Substitutions in a minibinder against a Nocardioides YdhG-like protein

The starting design was a 71-residue helical minibinder, modelled with its second helix lying against a YdhG-like domain-containing protein from Nocardioides. Nothing was measured at the bench; the structures and outcomes here are all computed predictions.

Target sequence: MTEVEAYLETLAQADADIIRGYYTRALELVPEAIPARKYGMAALAYRDRGLVAIVVRAHGFSLCPFGSAPIERAAWLLGGLPTSSGAVRFTADRLIPPAAFDQMVLDSREGIDARLTRS

Starting binder sequence: DEYEEDYEEFKEILKEYKKEIKQEFEYDELKDALNIFEDFIEDGDEKKAPIMSRIIRRIIRRILRFLRRRR

In silico complex, binder last:
Amino acid sequence: MTEVEAYLETLAQADADIIRGYYTRALELVPEAIPARKYGMAALAYRDRGLVAIVVRAHGFSLCPFGSAPIERAAWLLGGLPTSSGAVRFTADRLIPPAAFDQMVLDSREGIDARLTRS
Amino acid sequence: DEYEEDYEEFKEILKEYKKEIKQEFEYDELKDALNIFEDFIEDGDEKKAPIMSRIIRRIIRRILRFLRRRR
């Protein structure tokens, strides 16, 4: 059982379905991504770095693309969803727009590739 | 409150030893962990804050061990 599957089993089905939908899309965009654990969160990893993690919060969800740059660049696509330097907050009634999600995942991948190429 | 103490300690270590930490750790991922920990504390998440606190303490110990070896 993957870290992602184990996490989803702890959640209400409606919440799990939302998160699974986003992870399914992320795997379509980045087929090399593998379920992993990053900082106690179930996540998708790419080249052993955190690609994206989505977790339930007390009042909705957080998406972490493991970098502030993907969040900053997606801001104009987020429709006013609350953000921090490390996460985008959303709810079942106000989901992350598909274009914003796709861009953040691809930007996270690009950031990982850039950092690993420089080393 | 005990979680806030762990948060502040982690924040100070990342700030004070940024250059050294970058040599061995993924600094951006540690900053993401710090921000997520802050969010769990703000939400009063009784399930995740204790788990995150424990993880943060382990990370702090690994960083301090690394810094000590460099001396």
């Amino acid at each position: 059982m993957t870290e992602v599957e184990a996490y989803l089993e702890t959640l209400a089905q409606a919440d799990a379905d939302i998160i699974r939908g986003y992870y399914t899309r992320a795997l379509e965009l980045v087929p090399e991504a593998i379920p992993a654990r990053k900082y106690g969160m179930a996540a998708l990893a790419y080249r052993d770095r955190g690609l994206v993690a989505i977790v339930v919060r007390a009042h909705g969800f957080s998406l972490c693309p493991f970098g502030s740059a993907p969040i900053e660049r997606a801001a104009w696509l987020l429709g006013g969803l609350p953000t921090s330097s490390g996460a985008v907050r959303f709810t079942a009634d106000r989901l992350i727009p598909p274009a914003a999600f796709d861009q953040m995942v691809l930007d996270s991948r690009e950031g990982i590739d850039a950092r690993l190429t420089r080393s | 409150d005990e979680y806030e103490e762990d948060y502040e300690e982690f924040k100070e270590i990342l700030k004070e030893y940024k250059k050294e930490i970058k040599q061995e750790f993924e600094y951006d991922e540690l900053k993401d962990a710090l921000n997520i920990f802050e969010d769990f504390i703000e939400d009063g998440d009784e399930k995740k804050a204790p788990i995150m606190s424990r993880i943060i303490r382990r990370i702090i110990r690994r960083i301090l061990r690394f810094l000590r070896r460099r001396r």

In the middle of the interface, binder Ile36 rested on target Met41 and Cys64, and binder Phe40 on target Val55 and Arg57. The binder's Glu29, Ala33, Ile55 and Ile59 gathered around Tyr39 in a target loop. Salt bridges flanked these contacts, joining binder Glu26 to target Arg49, binder Asp39 to target Arg57, and binder Asp43 to target Arg57 and Arg89. Each trial altered the best binder so far, called the baseline, and was compared with it.

With Phe40→Ile and Asp43→Leu in trial 1, the binder was predicted to hold the target less tightly. It could not be placed reliably, so its new contacts were unknown. Removing either the aromatic ring beside target Val55 or the charge facing target Arg57 and Arg89 could have been responsible.

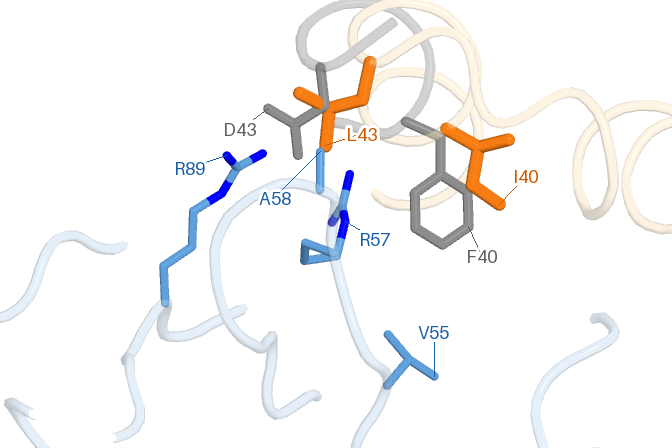
Phe40→Ile and Asp43→Leu, with old side chains in gray, new ones in orange, and target Val55, Arg57, Ala58 and Arg89 in blue. Throughout, dashed lines are the polar contacts of just the one model drawn; the text counts only contacts that most of the models share.

Trial 2 evaluated Asp43→Tyr, and predicted binding was about as tight as that of the baseline, which was retained. Tyrosine gave up the salt bridges but lay against target Arg57 and Arg89 and hydrogen-bonded to the latter. Aromatic rings pair well with arginine, which may have offset the lost charge.

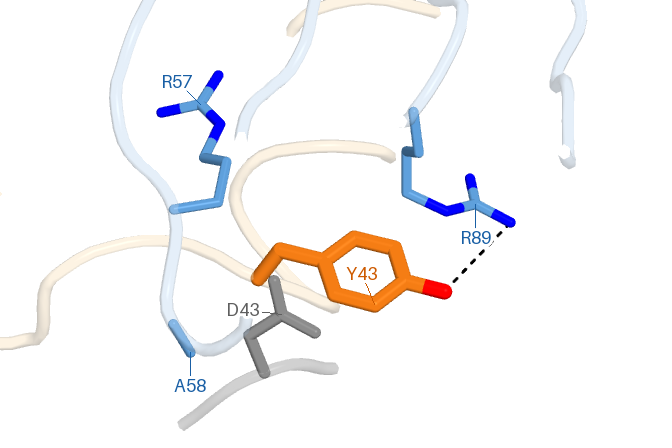
Asp43→Tyr beside target Arg57, Ala58 and Arg89.

Introducing Ile59→Gln in trial 3 brought a large improvement in predicted binding, and the variant became the baseline. This third-helix position touched target Tyr39 before and after. Elsewhere, binder Glu29 gained a salt bridge to target Lys38 and binder Asp28 reached target Gly67, while binder Phe40 drew away from target Val55. The benefit may therefore have come from a subtle reseating of the interface.

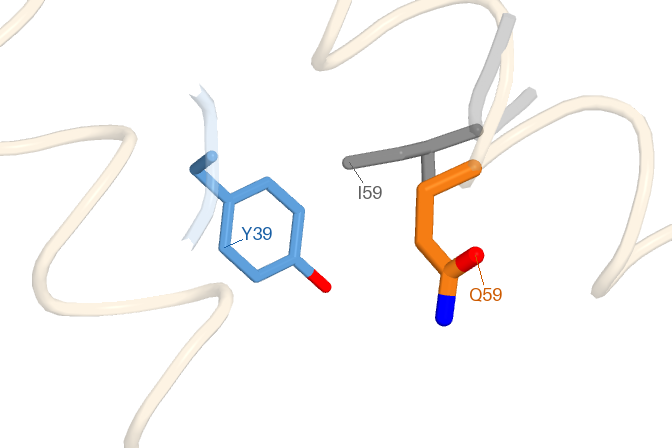
Ile59→Gln beside target Tyr39.

For Tyr17→Asn, Glu26→Asp, Asp43→Met and Gln59→Met in trial 4, the prediction was greatly weakened binding. No dependable bound arrangement emerged. The set shortened the acid bridging target Arg49 and Arg115, removed a charge beside target Arg57, replaced the new glutamine and altered the binder's first helix, so no single cause could be assigned.

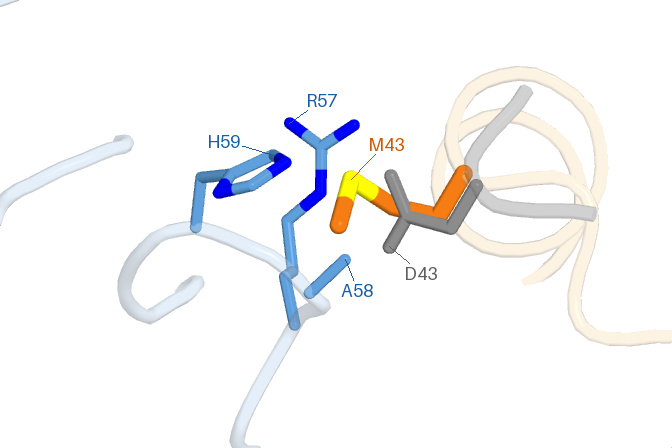
Asp43→Met near target Arg57, Ala58 and His59, with the variant superimposed on the earlier design's pose.

Once Asp39→Ser was made in trial 5, the modelled interaction was undermined. From the second helix, the aspartate had formed salt bridges with target Arg57 and Arg89 and a hydrogen bond with target Ser62. Serine offered only a backbone hydrogen bond to target Arg57, suggesting that this basic patch needed a negative charge with enough reach.

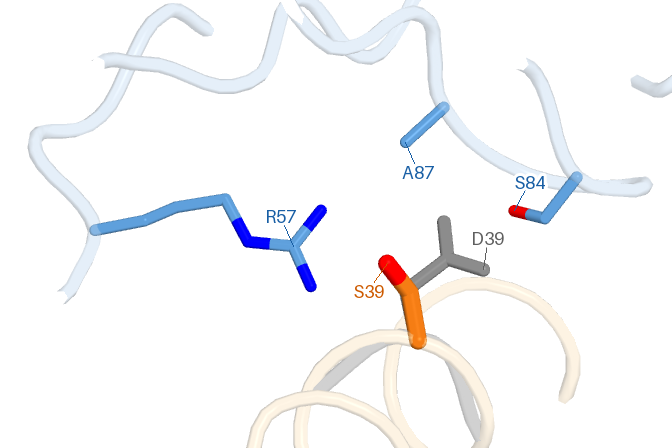
Asp39→Ser near target Arg57, Ser84 and Ala87, with the old binder superimposed on the new pose.

In trial 6, the computed affinity of the Leu30→Met and Asn35→Leu variant sank below the baseline. Methionine only grazed target Tyr39, where leucine had been in firm contact. The new Leu35 settled against target Gly67, Ser68, Ser85 and Gly86, and the binder shifted, breaking the bridge from its Glu26 to target Arg115. A surface of serines and backbone may offer leucine little reward, though neither substitution was tested alone.

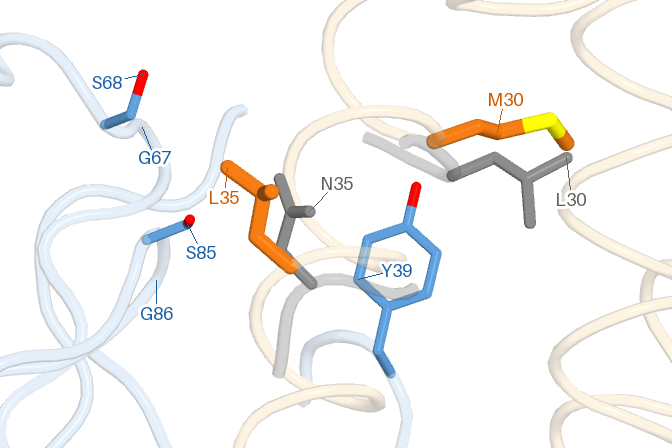
Leu30→Met and Asn35→Leu near target Tyr39, Gly67, Ser68, Ser85 and Gly86, with the old binder overlaid on the new pose.

With Asp39→Glu and Asp43→Gln in trial 7, the binder was predicted to bind far less tightly. Binder Glu39 kept the links to target Arg57, Arg89 and Ser62, but the neutral Gln43 lost its salt bridge to target Arg57. The binder also moved, separating its Glu26 from target Arg49 and Arg115. Lost charge pairing on both flanks was a plausible cause.

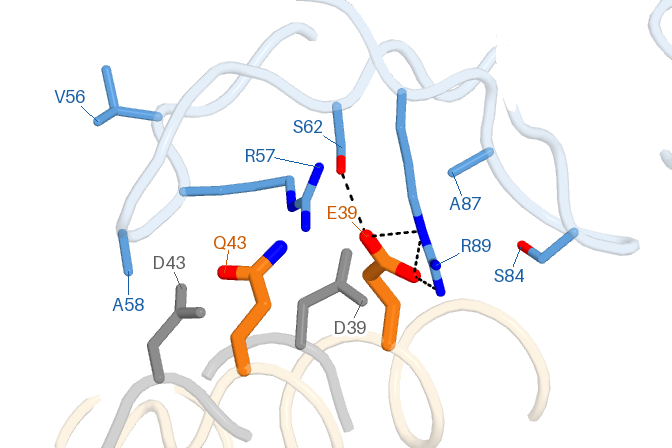
Asp39→Glu and Asp43→Gln among target residues including Arg57, Ala58, Ser62 and Arg89.

Trial 8 evaluated Glu26→Asp with Phe40→Ile, and the result was a far looser binder in the prediction. Glutamate had reached target Arg49 and Arg115, whereas phenylalanine had only brushed target Val55 and Val56. The variant had no trustworthy placement, so its contacts could not explain the drop.

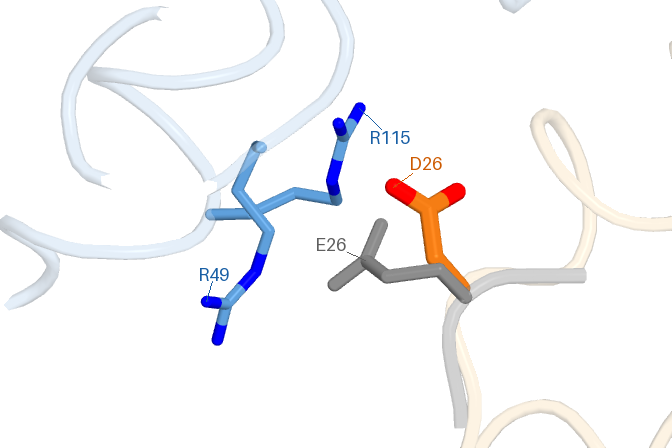
Glu26→Asp near target Arg49 and Arg115, with the variant superimposed on the earlier design's pose.

Introducing Tyr3→Asp and Gln59→Ile in trial 9 brought a steep decline in predicted binding. Position 3 made no lasting target contact in either form. The restored isoleucine hardly met target Tyr39, and the binder shifted, losing the contacts with target Lys38 and Gly67 that had arrived with glutamine. This fitted a reversal of trial 3, although Tyr3→Asp may have contributed.

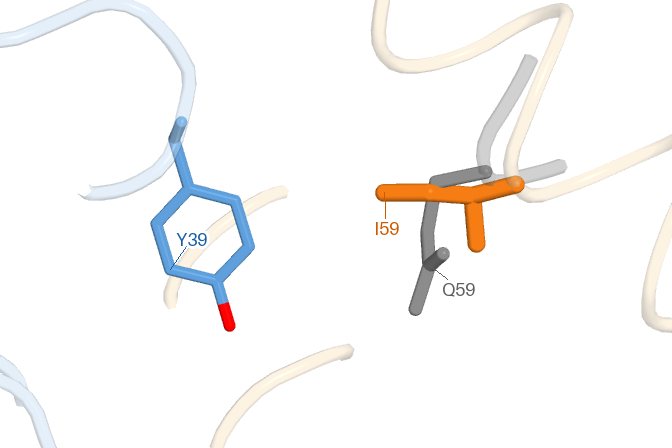
Gln59→Ile beside target Tyr39.

For Glu26→Gly, Asn35→Glu, Asp43→Ala and Ile56→Arg in trial 10, the prediction was much weaker binding. Glycine and alanine gave up salt bridges to target Arg49, Arg115 and Arg57. In the shifted complex, binder Gly26 and Glu35 made backbone hydrogen bonds to target Tyr39 and Arg57, respectively, and binder Arg56 found no stable partner. Those bonds apparently could not make up for the losses.

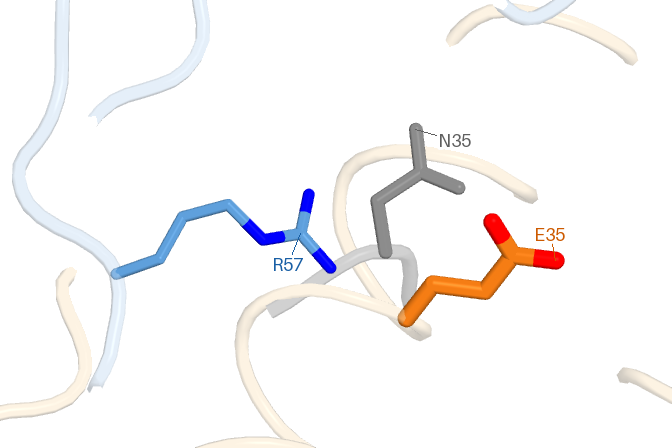
Asn35→Glu near target Arg57, with the old binder overlaid on the new pose.

Once Asp28→Glu was made in trial 11, the modelled interaction was strengthened, and the substitution joined the baseline. Both acids lay against target Gly67, so the contacts did not explain the gain. Glutamate generally favors helices more than aspartate does and may have steadied the binder's second helix.

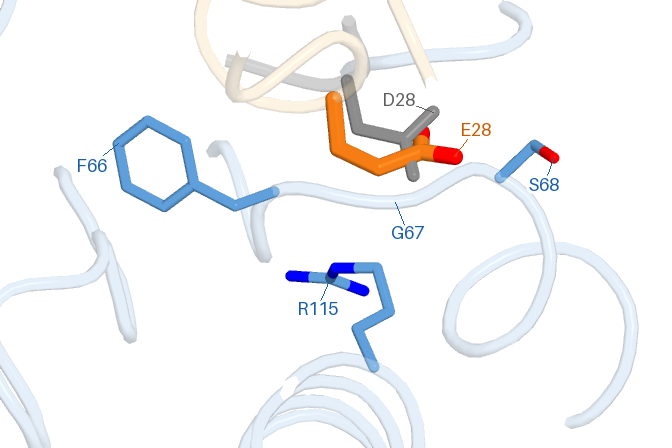
Asp28→Glu beside target Phe66, Gly67, Ser68 and Arg115.

In trial 12, the computed affinity of the Glu26→Asp and Asp43→Gln variant fell far below the baseline. The shorter acid lost its bridges to target Arg49 and Arg115, while glutamine touched target Arg57 and Arg89 without pairing charges. The binder shifted, and as in trial 7, weakening both flanks together may have been the problem.

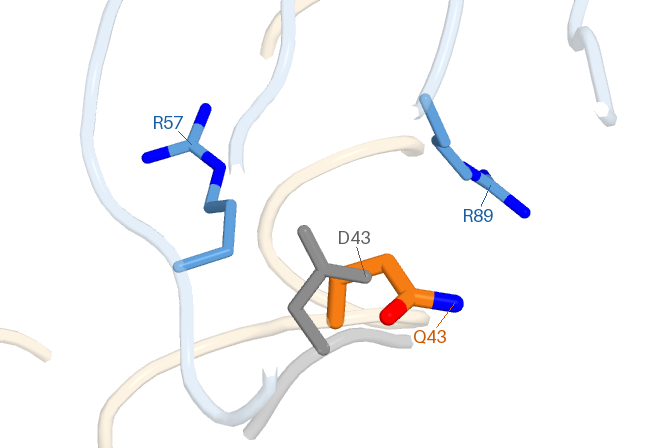
Asp43→Gln near target Arg57 and Arg89, with the old binder superimposed on the new pose.

With Tyr17→Asn alone in trial 13, the binder was predicted to bind much less tightly. Neither residue made a persistent target contact, so the effect was presumably indirect. Replacing a large aromatic residue with a small polar one may have loosened the first helix's support for the binding face. This substitution could also have contributed to the drop in trial 4.

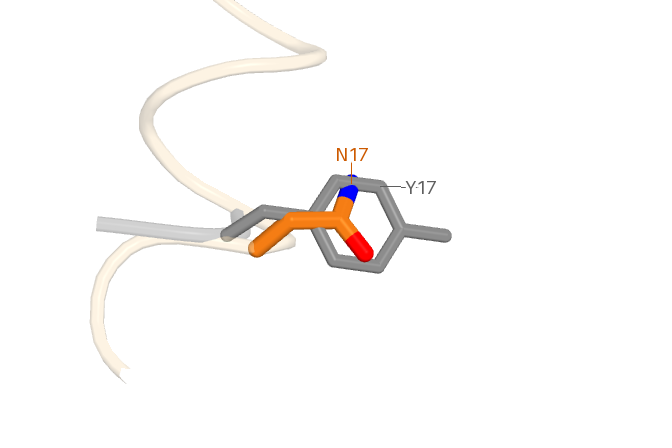
Tyr17→Asn, with no target residue near enough to be drawn.

Trial 14 evaluated Glu26→Asp with Gln59→Ile, and predicted binding was far looser than the baseline's. Aspartate kept a bridge to target Arg49 but not Arg115, and isoleucine still met target Tyr39. The binder moved and again lost its contacts with target Lys38 and Gly67, consistent with a role for its Gln59 in setting the orientation.

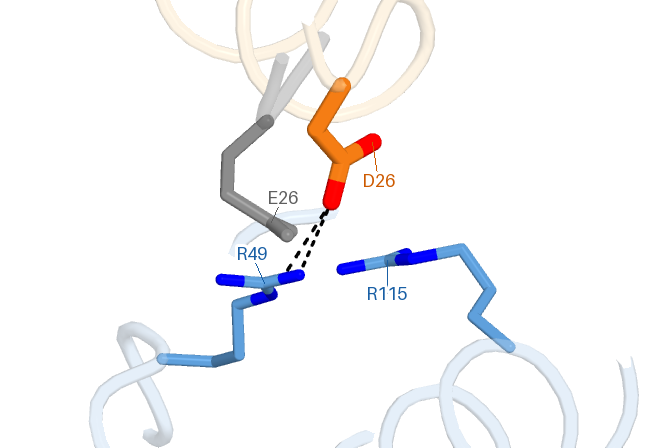
Glu26→Asp beside target Arg49 and Arg115.

Introducing Asp32→Asn and Asp39→Glu in trial 15 improved predicted binding, and both entered the baseline. Binder Asn32 stayed against target Cys64 and Phe66, although the hydrogen bond to the latter's backbone disappeared. Binder Glu39 preserved the links to target Arg57, Arg89 and Ser62. No new contact accounted for the gain, but the result suggested that Asp39→Glu was not by itself behind the decline in trial 7.

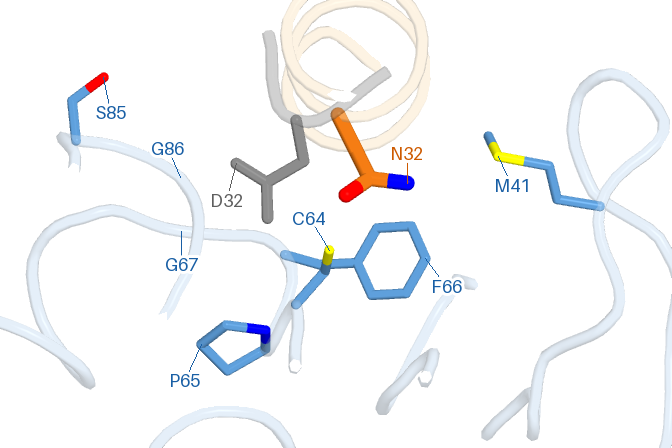
Asp32→Asn among target residues including Met41, Cys64, Phe66 and Gly86.

For Glu28→Asp, Lys31→Gln, Asp43→Glu and Pro50→Arg in trial 16, the prediction was weakened binding. Binder Glu43 kept the aspartate's contacts with target Arg57 and Ala58, while binder Gln31 and Arg50 had no consistent target partners. Binder Asp28 gained a bridge to target Arg115, and binder Glu42 lost one to target Arg57. Undoing trial 11 may have contributed, but the effects could not be separated.

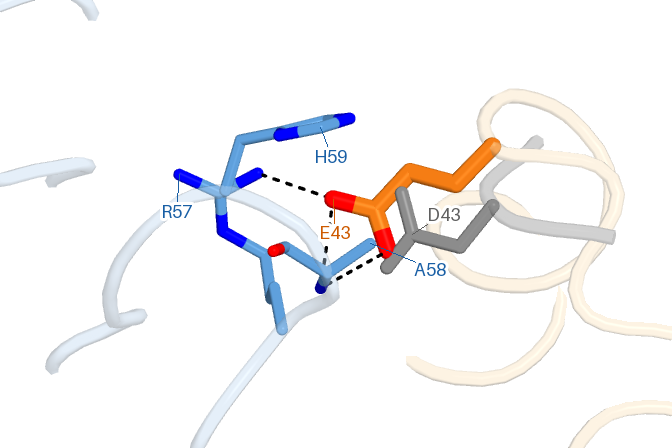
Asp43→Glu beside target Arg57, Ala58 and His59.

Once Asp1→Ser, Ala33→Gly, Glu42→Leu and Lys48→Tyr were made in trial 17, the modelled interaction was strengthened, and all were carried forward. Tyr48 in the binder's third helix covered target Gly40, Met41 and Val55, where lysine had made no lasting contact. The binder shifted, its Gly33 only skimmed target Tyr39, its Leu42 gave up the bridges to target Arg57 and Arg89, and position 1 stayed out of the interface. An aromatic ring on a nonpolar patch was an appealing explanation, but no variant isolated it.

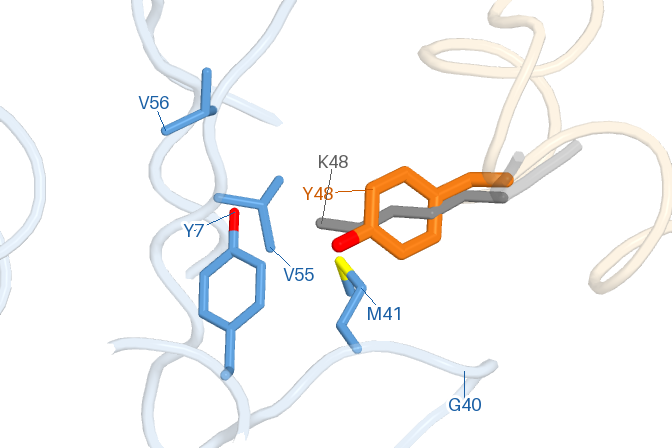
Lys48→Tyr near target Tyr7, Gly40, Met41, Val55 and Val56, with the old binder overlaid on the new pose.

In trial 18, the computed affinity of the Glu26→Asp variant stayed about level with the baseline, which was kept. Either acid bridged to target Arg49, and binder Glu29 gained a bridge there too. Earlier losses involving Glu26→Asp may thus have come from the accompanying substitutions, or length may have mattered more while this position also reached target Arg115.

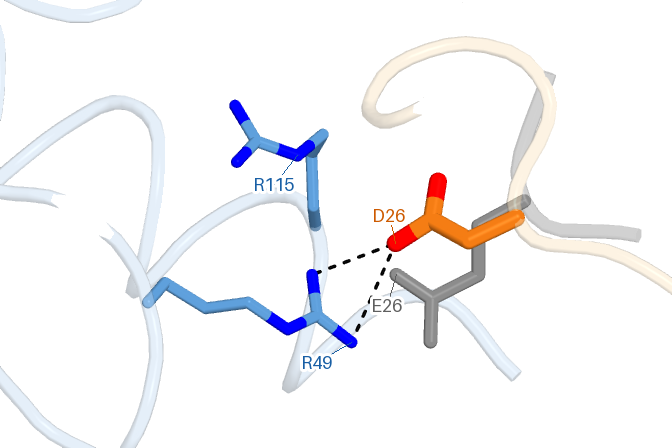
Glu26→Asp beside target Arg49 and Arg115.

The best design overall came from trial 17 and was predicted to bind far better than the start, with a confidently modelled interface. It carried Asp1→Ser, Asp28→Glu, Asp32→Asn, Ala33→Gly, Asp39→Glu, Glu42→Leu, Lys48→Tyr and Ile59→Gln.

Final binder sequence: SEYEEDYEEFKEILKEYKKEIKQEFEYEELKNGLNIFEEFILDGDEKYAPIMSRIIRRQIRRILRFLRRRR

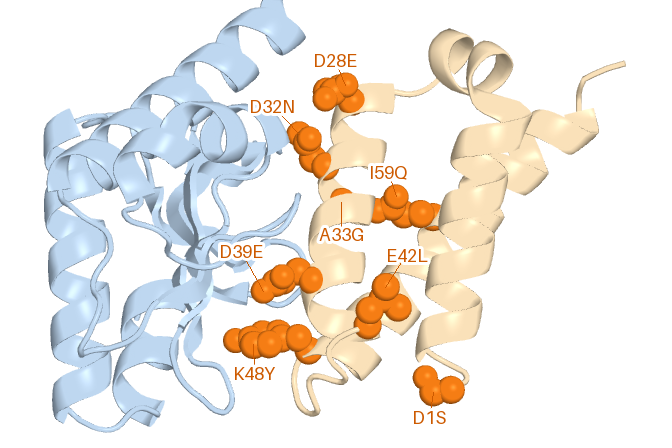
The whole final complex, with the target in pale blue, the binder in pale orange and side chains that differ from the start as orange spheres.

Against this target, the predictions favored a nonpolar center flanked by acids. In the center, binder Ile36, Phe40, Tyr48 and Met52 gathered on the patch around target Met41, and binder Phe37 and Ile55 met target Tyr39. On one flank, target Arg57 and Arg89 called for an acid at binder position 39, supported by aspartate at 43, where tyrosine was also tolerated. On the other, target Arg49 and Arg115 were served by either acid at binder position 26 and glutamates at 28 and 29. Polar Asn32 and Asn35 of the binder hydrogen-bonded to the target's Phe66 backbone and Ser85, respectively.

The predictions also favored glutamine over isoleucine at binder position 59, and keeping binder Tyr17 even though it lay outside the interface. They argued against serine at binder position 39 and against removing charges from both flanks together. Less certainly, because these were tried only in combinations, they disfavored isoleucine at binder position 40, leucine or glutamate at 35, and glutamine or an aliphatic side chain at 43.